# Antibody mutations at a polar site on a DUF2158 protein

A surface of exposed backbone, small polar side chains and scattered charges poses a chemical problem: a binder must replace the water it displaces while finding enough nonpolar surface to pack against. The site studied here, on a DUF2158 domain-containing protein from Adhaeribacter rhizoryzae, comprised short strands, a threonine-rich turn and an acidic helix. The binder was an antibody Fv, with its heavy chain (HC) and light chain (LC) each numbered sequentially. No binder was made or assayed; all structures and binding effects were computed.

Target sequence: MLPCYYLPSSTALNFLLTNFYFKNMPKNFKTGDSVILKSGNKMMTVDYLTKTGLYNCRWYEGMALKEATFNPEDLLLKNRKHG

Starting design: VH: QVQLTESGPGLVAPSQSLSITCTVSGFSLKDYYMHWVRQPPGKGLEWLVVIDTDGDPLYNSALKSRLSISKDNSKSQVFLKMNSLQTDDTAMYYCARLSPRNYWGQGTTLTVSS VL: DIELTQSPATLSVTPGDSVSLSCRASQSIKIGLHWYQQKSHESPRLLIKYASELASGIPSRFSGSGSGTDFTLSINSVETEDFGMYFCQQANKNAYTFGGGTKLEIK

Computed backbone of the complex, before any changes:
């Protein structure tokens, strides 16, 4: 019933279409994003998308820098660092 | 819904080349990484190659000299070629989308026999 | 290069038994070990992610444990539908690697 009286503005329409496609597209993370594994609580920083289609992520354990690759399906965005 | 379907020649003579095609539906091929994995009869899985969204490949280093992958986004097809076939290349060949979600085709059997 | 060694090669059991399958990595992969099931004439099916997380729709009789180099898939009270092949798998920036597999068969 909502669409029967107004069309969204062009900006609002673009936002709605973008959000619809984003929900149906692969998860996209950016360099510097703070993420966690869905099954864990360790905060990690996204480094880059690898040639195998996984995201390389980095984190610290004490002073040691650790890294590993993760399937985007298994990550949750916690904070996006704006470039 | 996501579907992957492999097709290939079935039987090929030794020293010849394999050409197999993966046809996908339910997603836009341009947005996803695609893989080929093979399985000899009664044996384990062997990853062969991935092709990224730009069409750039990363091959299993042990097979790199014999493999070639390409794709046609407009036809929703991924193509695998393998040269210099020998009998131990006999296997089920799968295409798969392994990231973000895991989807496999049903596979196509290749038999390399005189 | 990462190698994954699965043992035993074959495990013969009666339905209702509880079993454990082993996978050892040639170097630490932390929790980056995944398990697949493959029934006869079917494509592989993802069971366990990141050593211990059940994939969507997987029964709770399956569980995984381990980190570093030594990993275990456990099946509590094997059902007839569970017979088949089990593969461990890891992926990094260079490759996907599968273990050689363990065949779970009826005794």
């Amino acid at each position: 019933m909502l669409p029967c009286y107004y069309l969204p503005s062009s900006t609002a329409l673009n936002f709605l279409l973008t959000n619809f496609y984003f929900k149906n597209m692969p998860k996209n993370f950016k360099t510097g994003d703070s993420v966690i594994l869905k099954s864990g609580n360790k905060m990690m920083t996204v480094d880059y998308l690898t040639k195998t289609g996984l995201y390389n992520c980095r984190w610290y354990e004490g002073m040691a820098l650790k890294e590993a690759t993760f399937n985007p399906e298994d990550l949750l965005l916690k904070n996006r660092k704006h470039g | 819904q996501v579907q992957l379907t492999e097709s290939g020649p079935g039987l090929v003579a030794p020293s010849q080349s394999l050409s197999i095609t993966c046809t996908v539906s339910g997603f836009s091929l341009k947005d996803y990484y695609m893989h080929w994995v093979r399985q000899p009869p009664g044996k384990g899985l062997e990853w062969l190659v991935v092709i990224d969204t730009d069409g750039d490949p990363l091959y299993n280093s042990a097979l790199k000299s014999r493999l070639s992958i390409s794709k046609d986004n407009s036809k929703s097809q991924v193509f695998l070629k393998m040269n210099s076939l020998q009998t131990d290349d006999t296997a089920m060949y799968y295409c798969a989308r392994l990231s973000p979600r895991n989807y496999w085709g049903q596979g196509t059997t290749l038999t390399v026999s005189s | 290069d990462i190698e994954l060694t699965q043992s035993p090669a074959t495990l013969s059991v009666t339905p209702g038994d509880s079993v454990s399958l082993s996978c050892r990595a040639s170097q630490s992969i932390k929790i980056g070990l995944h398990w697949y099931q493959q029934k006869s004439h079917e494509s592989p099916r993802l069971l366990i992610k990141y050593a211990s997380e059940l994939a969507s729709g997987i029964p709770s009789r399956f569980s995984g444990s381990g980190s570093g180099t030594d990993f275990t898939l456990s099946i509590n009270s094997v059902e007839t539908e569970d017979f088949g092949m089990y593969f461990c798998q890891q992926a990094n920036k260079n490759a996907y690697t599968f273990g050689g597999g363990t065949k779970l068969e009826i005794k």

Each round mutated the template, meaning the best design up to that point. Binder residues are labelled HC or LC; all others belong to the target.

## 1. HC S99L and LC K30H

HC Ser99, in CDR-H3, hydrogen-bonded to the Gly53 backbone, and LC Lys30, in CDR-L1, rested against Trp59. Together the mutations were a predicted loss for binding. No reliable pose emerged. Leucine lacks serine's hydroxyl, but the two effects could not be separated.

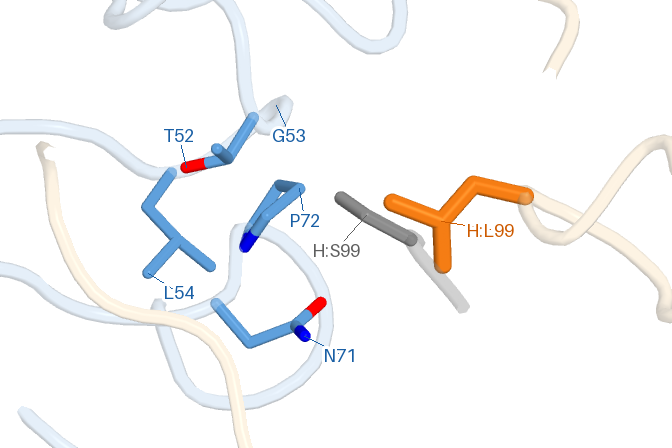
HC S99L near target Gly53, Leu54 and Asn71, with the old side chain gray, the new one orange and target residues blue. In every panel, a dashed line is a polar contact in that particular model; a bond that most other predictions lack is treated as absent in the text.

## 2. LC N92R

LC Asn92, in CDR-L3, bonded to Thr52 through its backbone. The prediction for N92R: a worse binder. The complex could not be modelled with confidence. Arginine has the same backbone groups, so its length or charge may have been unsuitable in this setting.

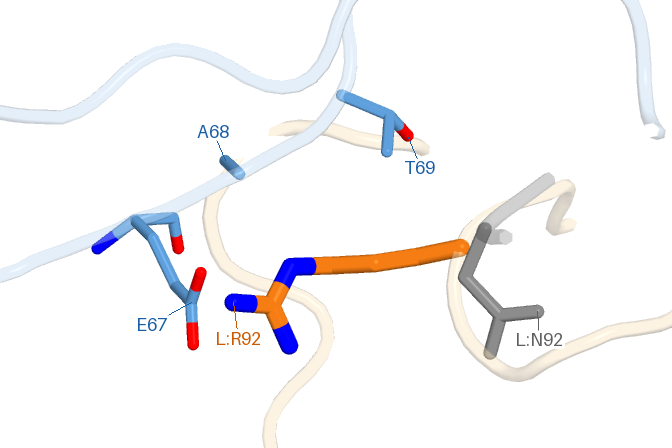
LC N92R, overlaid on the template's pose, near target Glu67, Ala68 and Thr69.

## 3. HC Y33N

HC Tyr33, in CDR-H1, lay across Leu49, Lys51, Thr52 and Gly53 and hydrogen-bonded to the Thr50 backbone. The Y33N variant was predicted to engage the target less strongly than the template did. Its placement was uncertain; asparagine was probably too small to cover the turn.

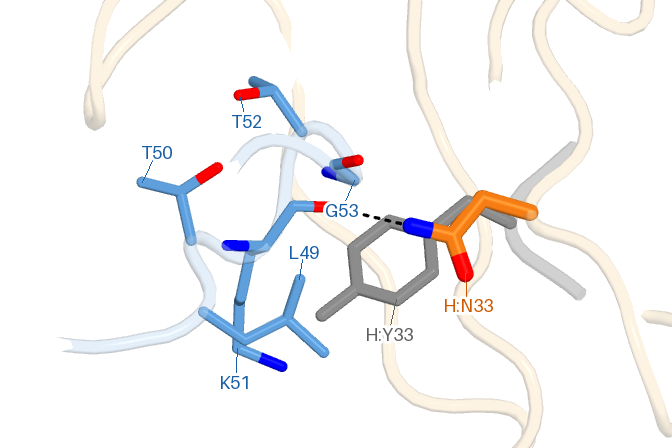
HC Y33N beside target residues Leu49 to Gly53.

## 4. LC Y50D

LC Tyr50, in CDR-L2, contacted Leu37, Phe70 and Asp74, and hydrogen-bonded to Asp74 and the Asn71 backbone. Y50D counted as a setback for predicted binding. No dependable pose was found. Aspartate removed the ring and presumably brought negative charge toward Asp74.

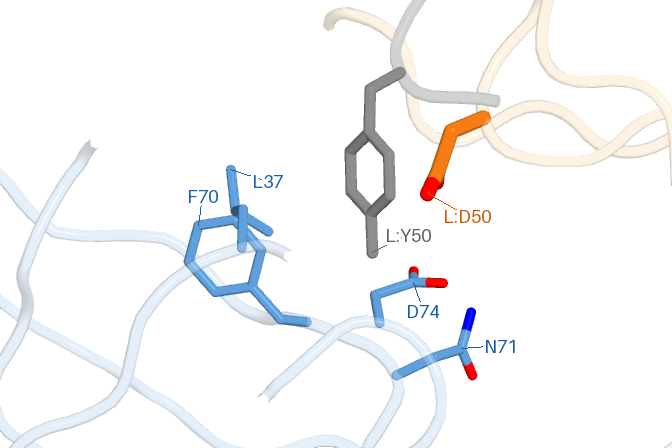
LC Y50D with target Leu37, Phe70, Asn71 and Asp74.

## 5. HC R101P

HC Arg101, in CDR-H3, formed a salt bridge with Glu73. The computed result for R101P: a better binder, which became the template. Proline made no lasting contact, although neighbouring HC Pro100 now packed against Asn71. HC Tyr33 lost contact with Leu49 and Lys51, and HC Ser99 lost its bond to Gly53. These contacts did not explain the gain; proline may have stiffened the loop favorably.

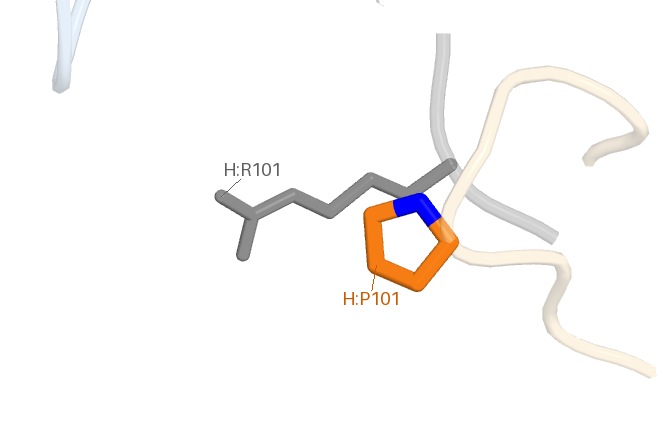
HC R101P, with the previous binder overlaid on the new pose and no target residue close enough to show.

## 6. HC Y33Q and LC Y50E

HC Tyr33 now covered Thr52 and Gly53, while LC Tyr50 retained its original contacts. The double variant was expected to bind far less strongly than the template. It had no credible pose. Flexible polar side chains probably substituted poorly for the rings, and glutamate risked repelling Asp74.

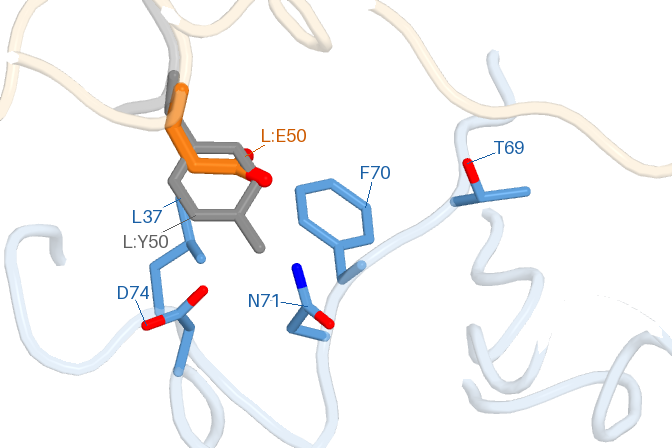
LC Y50E, overlaid on the template's pose, near target Phe70, Asn71 and Asp74.

## 7. LC E53I, A91T and Y96L

LC Glu53, in CDR-L2, hydrogen-bonded to Ser39. In CDR-L3, the LC Ala91 backbone bonded to Thr69 and LC Tyr96 leaned on Thr52. The combination was a predicted gain for binding and was carried forward.

The pose shifted. LC Thr91 packed against Leu54, LC Leu96 kept the Thr52 contact, and LC Ile53 only grazed Leu37 and Ser39. HC Val50 reached Thr52, while LC Asn92 lost its bond there and LC Tyr50 left Leu37. The new packing may have helped, as may removing a carboxylate that had started close to Asp74, but no mutation was tested alone.

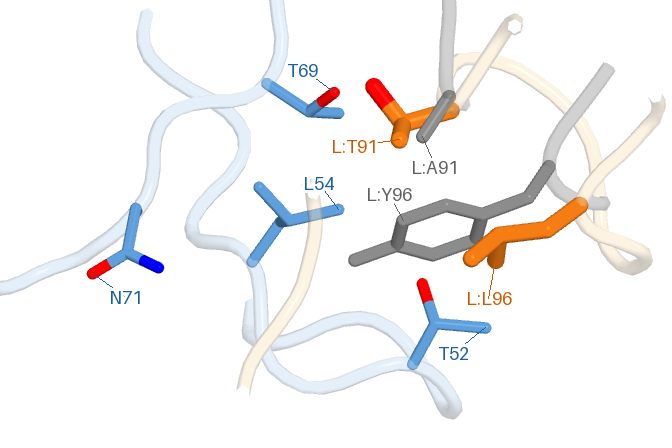
LC A91T and Y96L with target Thr52, Leu54 and Thr69.

## 8. LC Y50I

LC Tyr50 still packed against Phe70 and Asp74 and bonded to Asp74 and the Asn71 backbone. The prediction for Y50I: a much worse binder. No trustworthy pose resulted. Since isoleucine is uncharged, repulsion alone could not account for this position's sensitivity; the ring and hydroxyl probably mattered themselves.

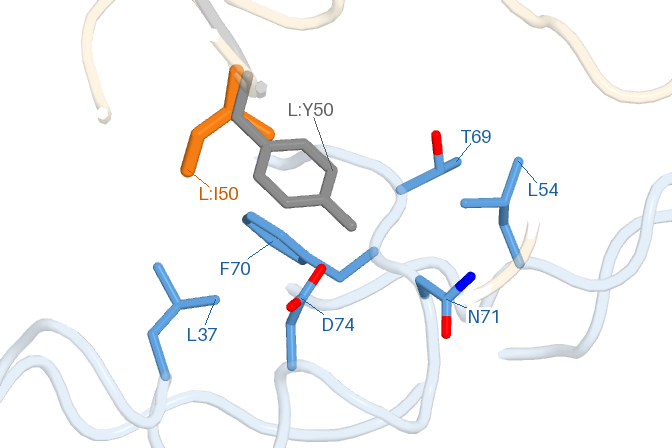
LC Y50I, overlaid on the template's pose, near target Phe70, Asn71 and Asp74.

## 9. HC P100R with LC T91S and L96P

HC Pro100 only brushed Leu54, LC Thr91 packed against it, and LC Leu96 contacted Thr52. This variant engaged the target far less strongly than the template in the prediction. HC Arg100 gained packing and a backbone bond with Glu73, and the LC Ser91 backbone bonded to Thr69. However, the packing on Leu54 disappeared and LC Pro96 scarcely reached Thr52, losses that may have outweighed the new bonds.

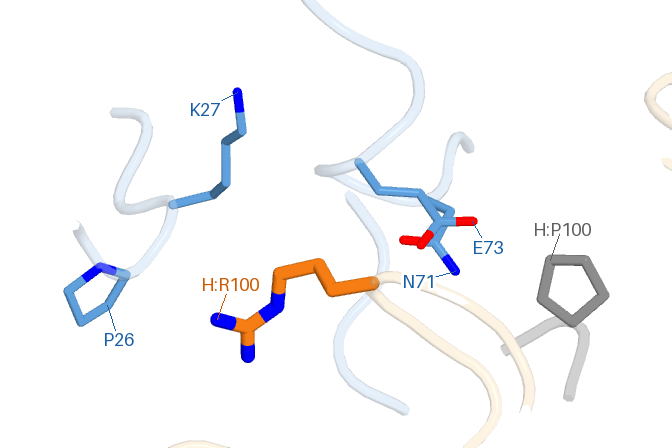
HC P100R near target Lys27, Asn71 and Glu73, with the previous binder overlaid on the new pose.

## 10. HC P100G and LC N94D

HC Pro100 lay at the edge of Leu54, and LC Asn94, in CDR-L3, made only glancing contact with Thr52. The pair improved predicted binding and entered the template. The backbones of HC Gly100 and HC Leu98 both bonded to Asn71, HC Tyr33 regained Lys51, and HC Tyr32 contacted Pro26. LC Asp94 remained marginal to Thr52. Glycine may have let CDR-H3 settle against Asn71, though aspartate could also have contributed.

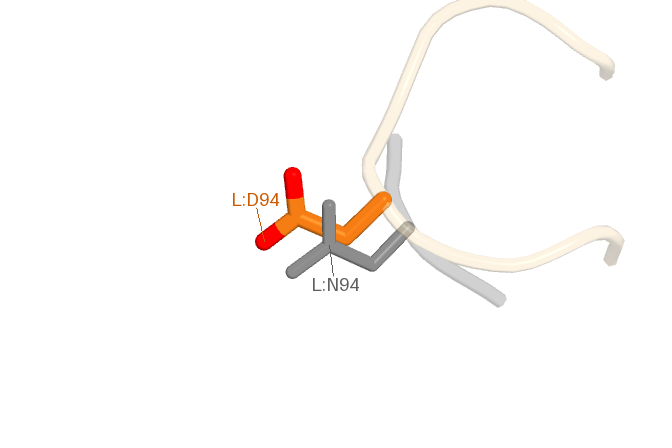
LC N94D, with no target residue close enough to show.

## 11. HC Y33H and S99F with LC Y50Q

HC Tyr33 spanned Lys51 to Gly53, HC Ser99 sat against Gly53, and LC Tyr50 held Phe70, Asn71 and Asp74. The computed result: a far worse binder. Its pose was unresolved. Losing both tyrosines and crowding Gly53 with phenylalanine were all plausible causes.

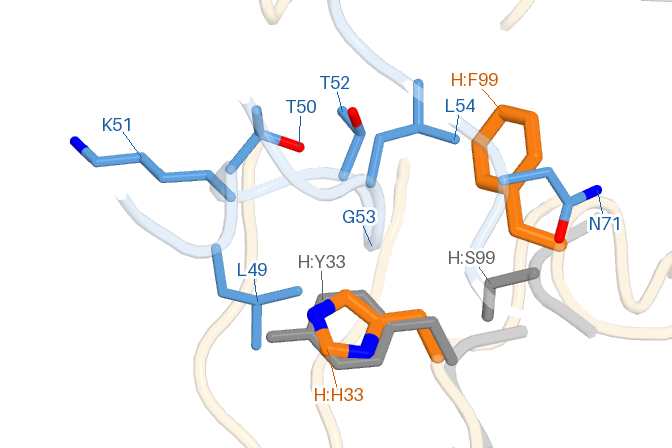
HC Y33H and S99F near target Lys51, Thr52, Gly53 and Asn71.

## 12. HC Y32A

HC Tyr32, in CDR-H1, packed against Pro26. The Y32A variant was predicted to bind more strongly than the template and replaced it. Alanine made no persistent contact, but HC Ser99 recovered its bond to the Gly53 backbone. Removing a peripheral ring may have allowed a closer fit at the turn.

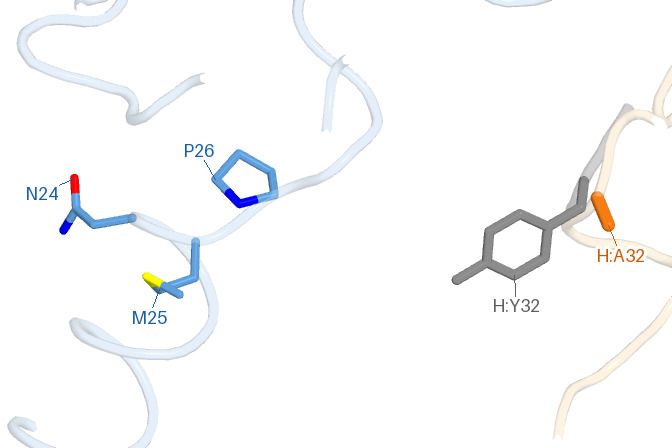
HC Y32A near target Asn24, Met25 and Pro26.

## 13. HC L98G and LC T91K

The HC Leu98 backbone, in CDR-H3, bonded to Asn71, and LC Thr91 rested on Leu54. These mutations were a large predicted loss for binding. The variant could not be placed reliably. Glycine may have loosened the loop, or the long, charged lysine may have fitted poorly beside Leu54.

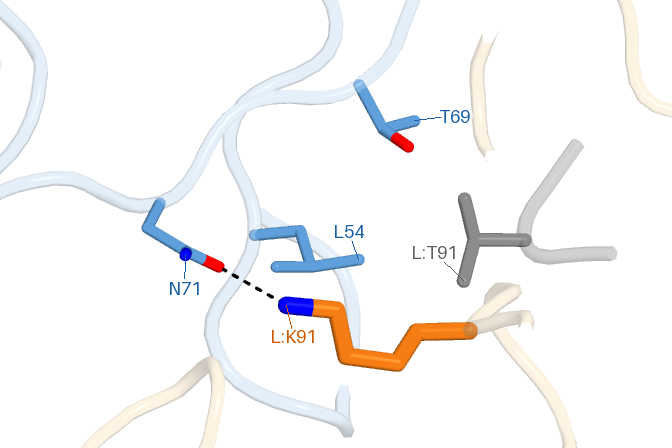
LC T91K with target Leu54, Thr69 and Asn71.

## 14. HC S99L

HC Ser99 packed against Gly53 and bonded to its backbone. The prediction for S99L alone: a much worse binder. Leucine lay against Asn71 instead. HC Leu98 lost its bond to Asn71, and LC Asp94 lost one to the Lys51 backbone. A new salt bridge between HC Arg97 and Glu73 did not compensate. Consistent with rounds 1 and 11, this position appeared to need a small polar side chain.

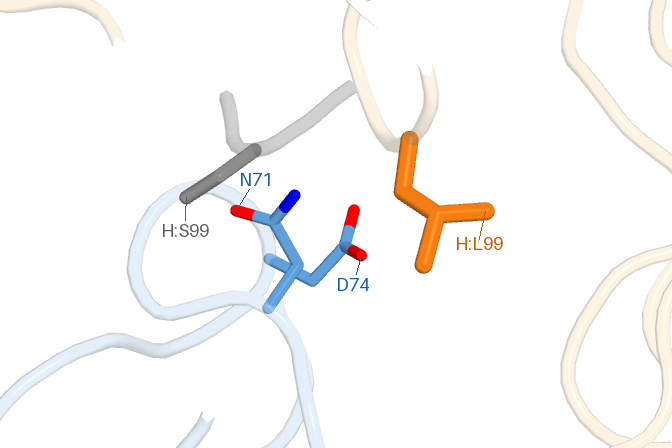
HC S99L near target Asn71 and Asp74, with the previous binder overlaid on the new pose.

## 15. LC G32N and N92R

LC Gly32, in CDR-L1, had no stable contact, and LC Asn92 only skimmed Thr69. The double variant was predicted to engage the target more strongly than the template and was retained. LC Asn32 packed against Ala68 and Thr69 and bonded to the backbone and side chain of Thr69, while LC Arg92 bonded to Asn56. LC Lys30 lost packing on Glu67, and LC Ile31 on Phe70.

Asparagine plausibly supplied partners for the strand's exposed polar groups. N92R had been unfavorable in round 2, so either the changed setting suited it or G32N offset its cost.

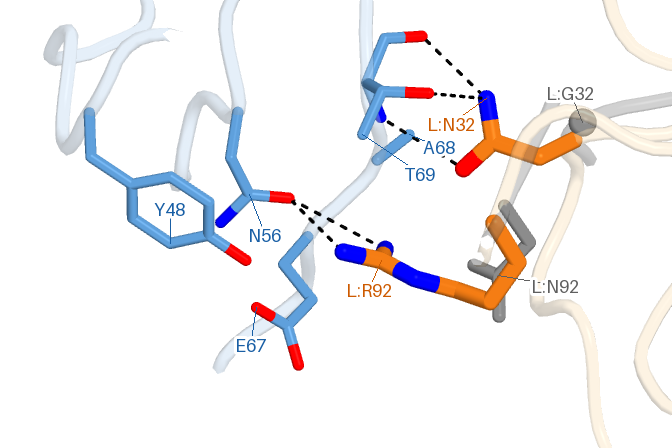
LC G32N and N92R with target Asn56, Glu67, Ala68 and Thr69.

## 16. HC Y33L and LC R92Y

HC Tyr33 covered Lys51 to Gly53, and LC Arg92 bonded to Asn56. The pair was a loss for predicted binding. HC Leu33 kept Thr52 and Gly53 but missed Lys51, while LC Tyr92 bonded to Glu67 instead of Asn56. HC His35 left Thr52, and the bonds from HC Ser99 to Gly53 and LC Thr91 to Thr69 disappeared. Either mutation could have disturbed this network.

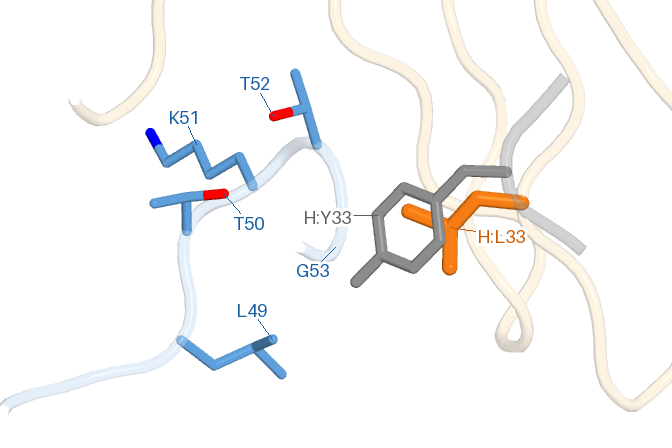
HC Y33L beside target residues Leu49 to Gly53.

## What the target favored

The best design came from round 15 and carried HC Y32A, P100G and R101P with LC G32N, E53I, A91T, N92R, N94D and Y96L. Its predicted binding was far better than the starting design's, and its interface was modelled with confidence.

Final design: VH: QVQLTESGPGLVAPSQSLSITCTVSGFSLKDAYMHWVRQPPGKGLEWLVVIDTDGDPLYNSALKSRLSISKDNSKSQVFLKMNSLQTDDTAMYYCARLSGPNYWGQGTTLTVSS VL: DIELTQSPATLSVTPGDSVSLSCRASQSIKINLHWYQQKSHESPRLLIKYASILASGIPSRFSGSGSGTDFTLSINSVETEDFGMYFCQQTRKDALTFGGGTKLEIK

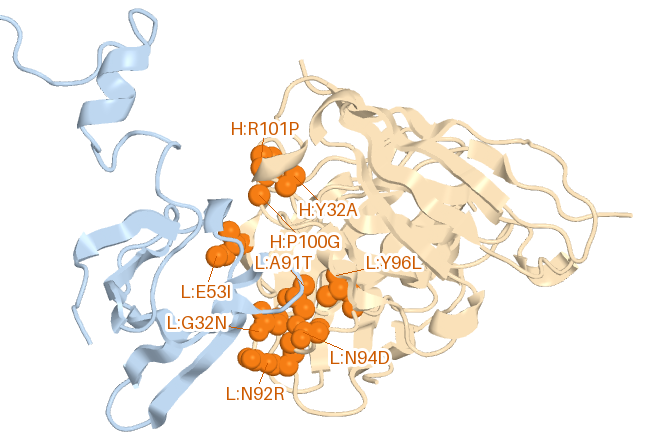
The final complex, with the target pale blue, the binder pale orange and side chains that differ from the start as orange spheres.

The predictions favored tyrosine at HC 33, covering the Lys51 to Gly53 turn, and at LC 50, packing on Phe70 and bonding to Asn71 and Asp74. Every variant that replaced either fared worse. They also favored a compact CDR-H3, with serine at HC 99 against Gly53, backbone bonds from HC Leu98 and Gly100 to Asn71, and proline at HC 101.

The best model placed small polar side chains, LC Asn32 and Thr91, at Thr69, with modest packing from LC Thr91 on Leu54 and LC Leu96 on Thr52. LC Lys49 and Lys30 paired with Asp74 and Glu67, LC Asp94 bonded to the Lys51 backbone, and LC Arg92 reached Asn56, though these contributions were not isolated. The predictions argued against bulk at HC 99, acidic side chains facing Asp74, and giving up close backbone contacts for a salt bridge to Glu73.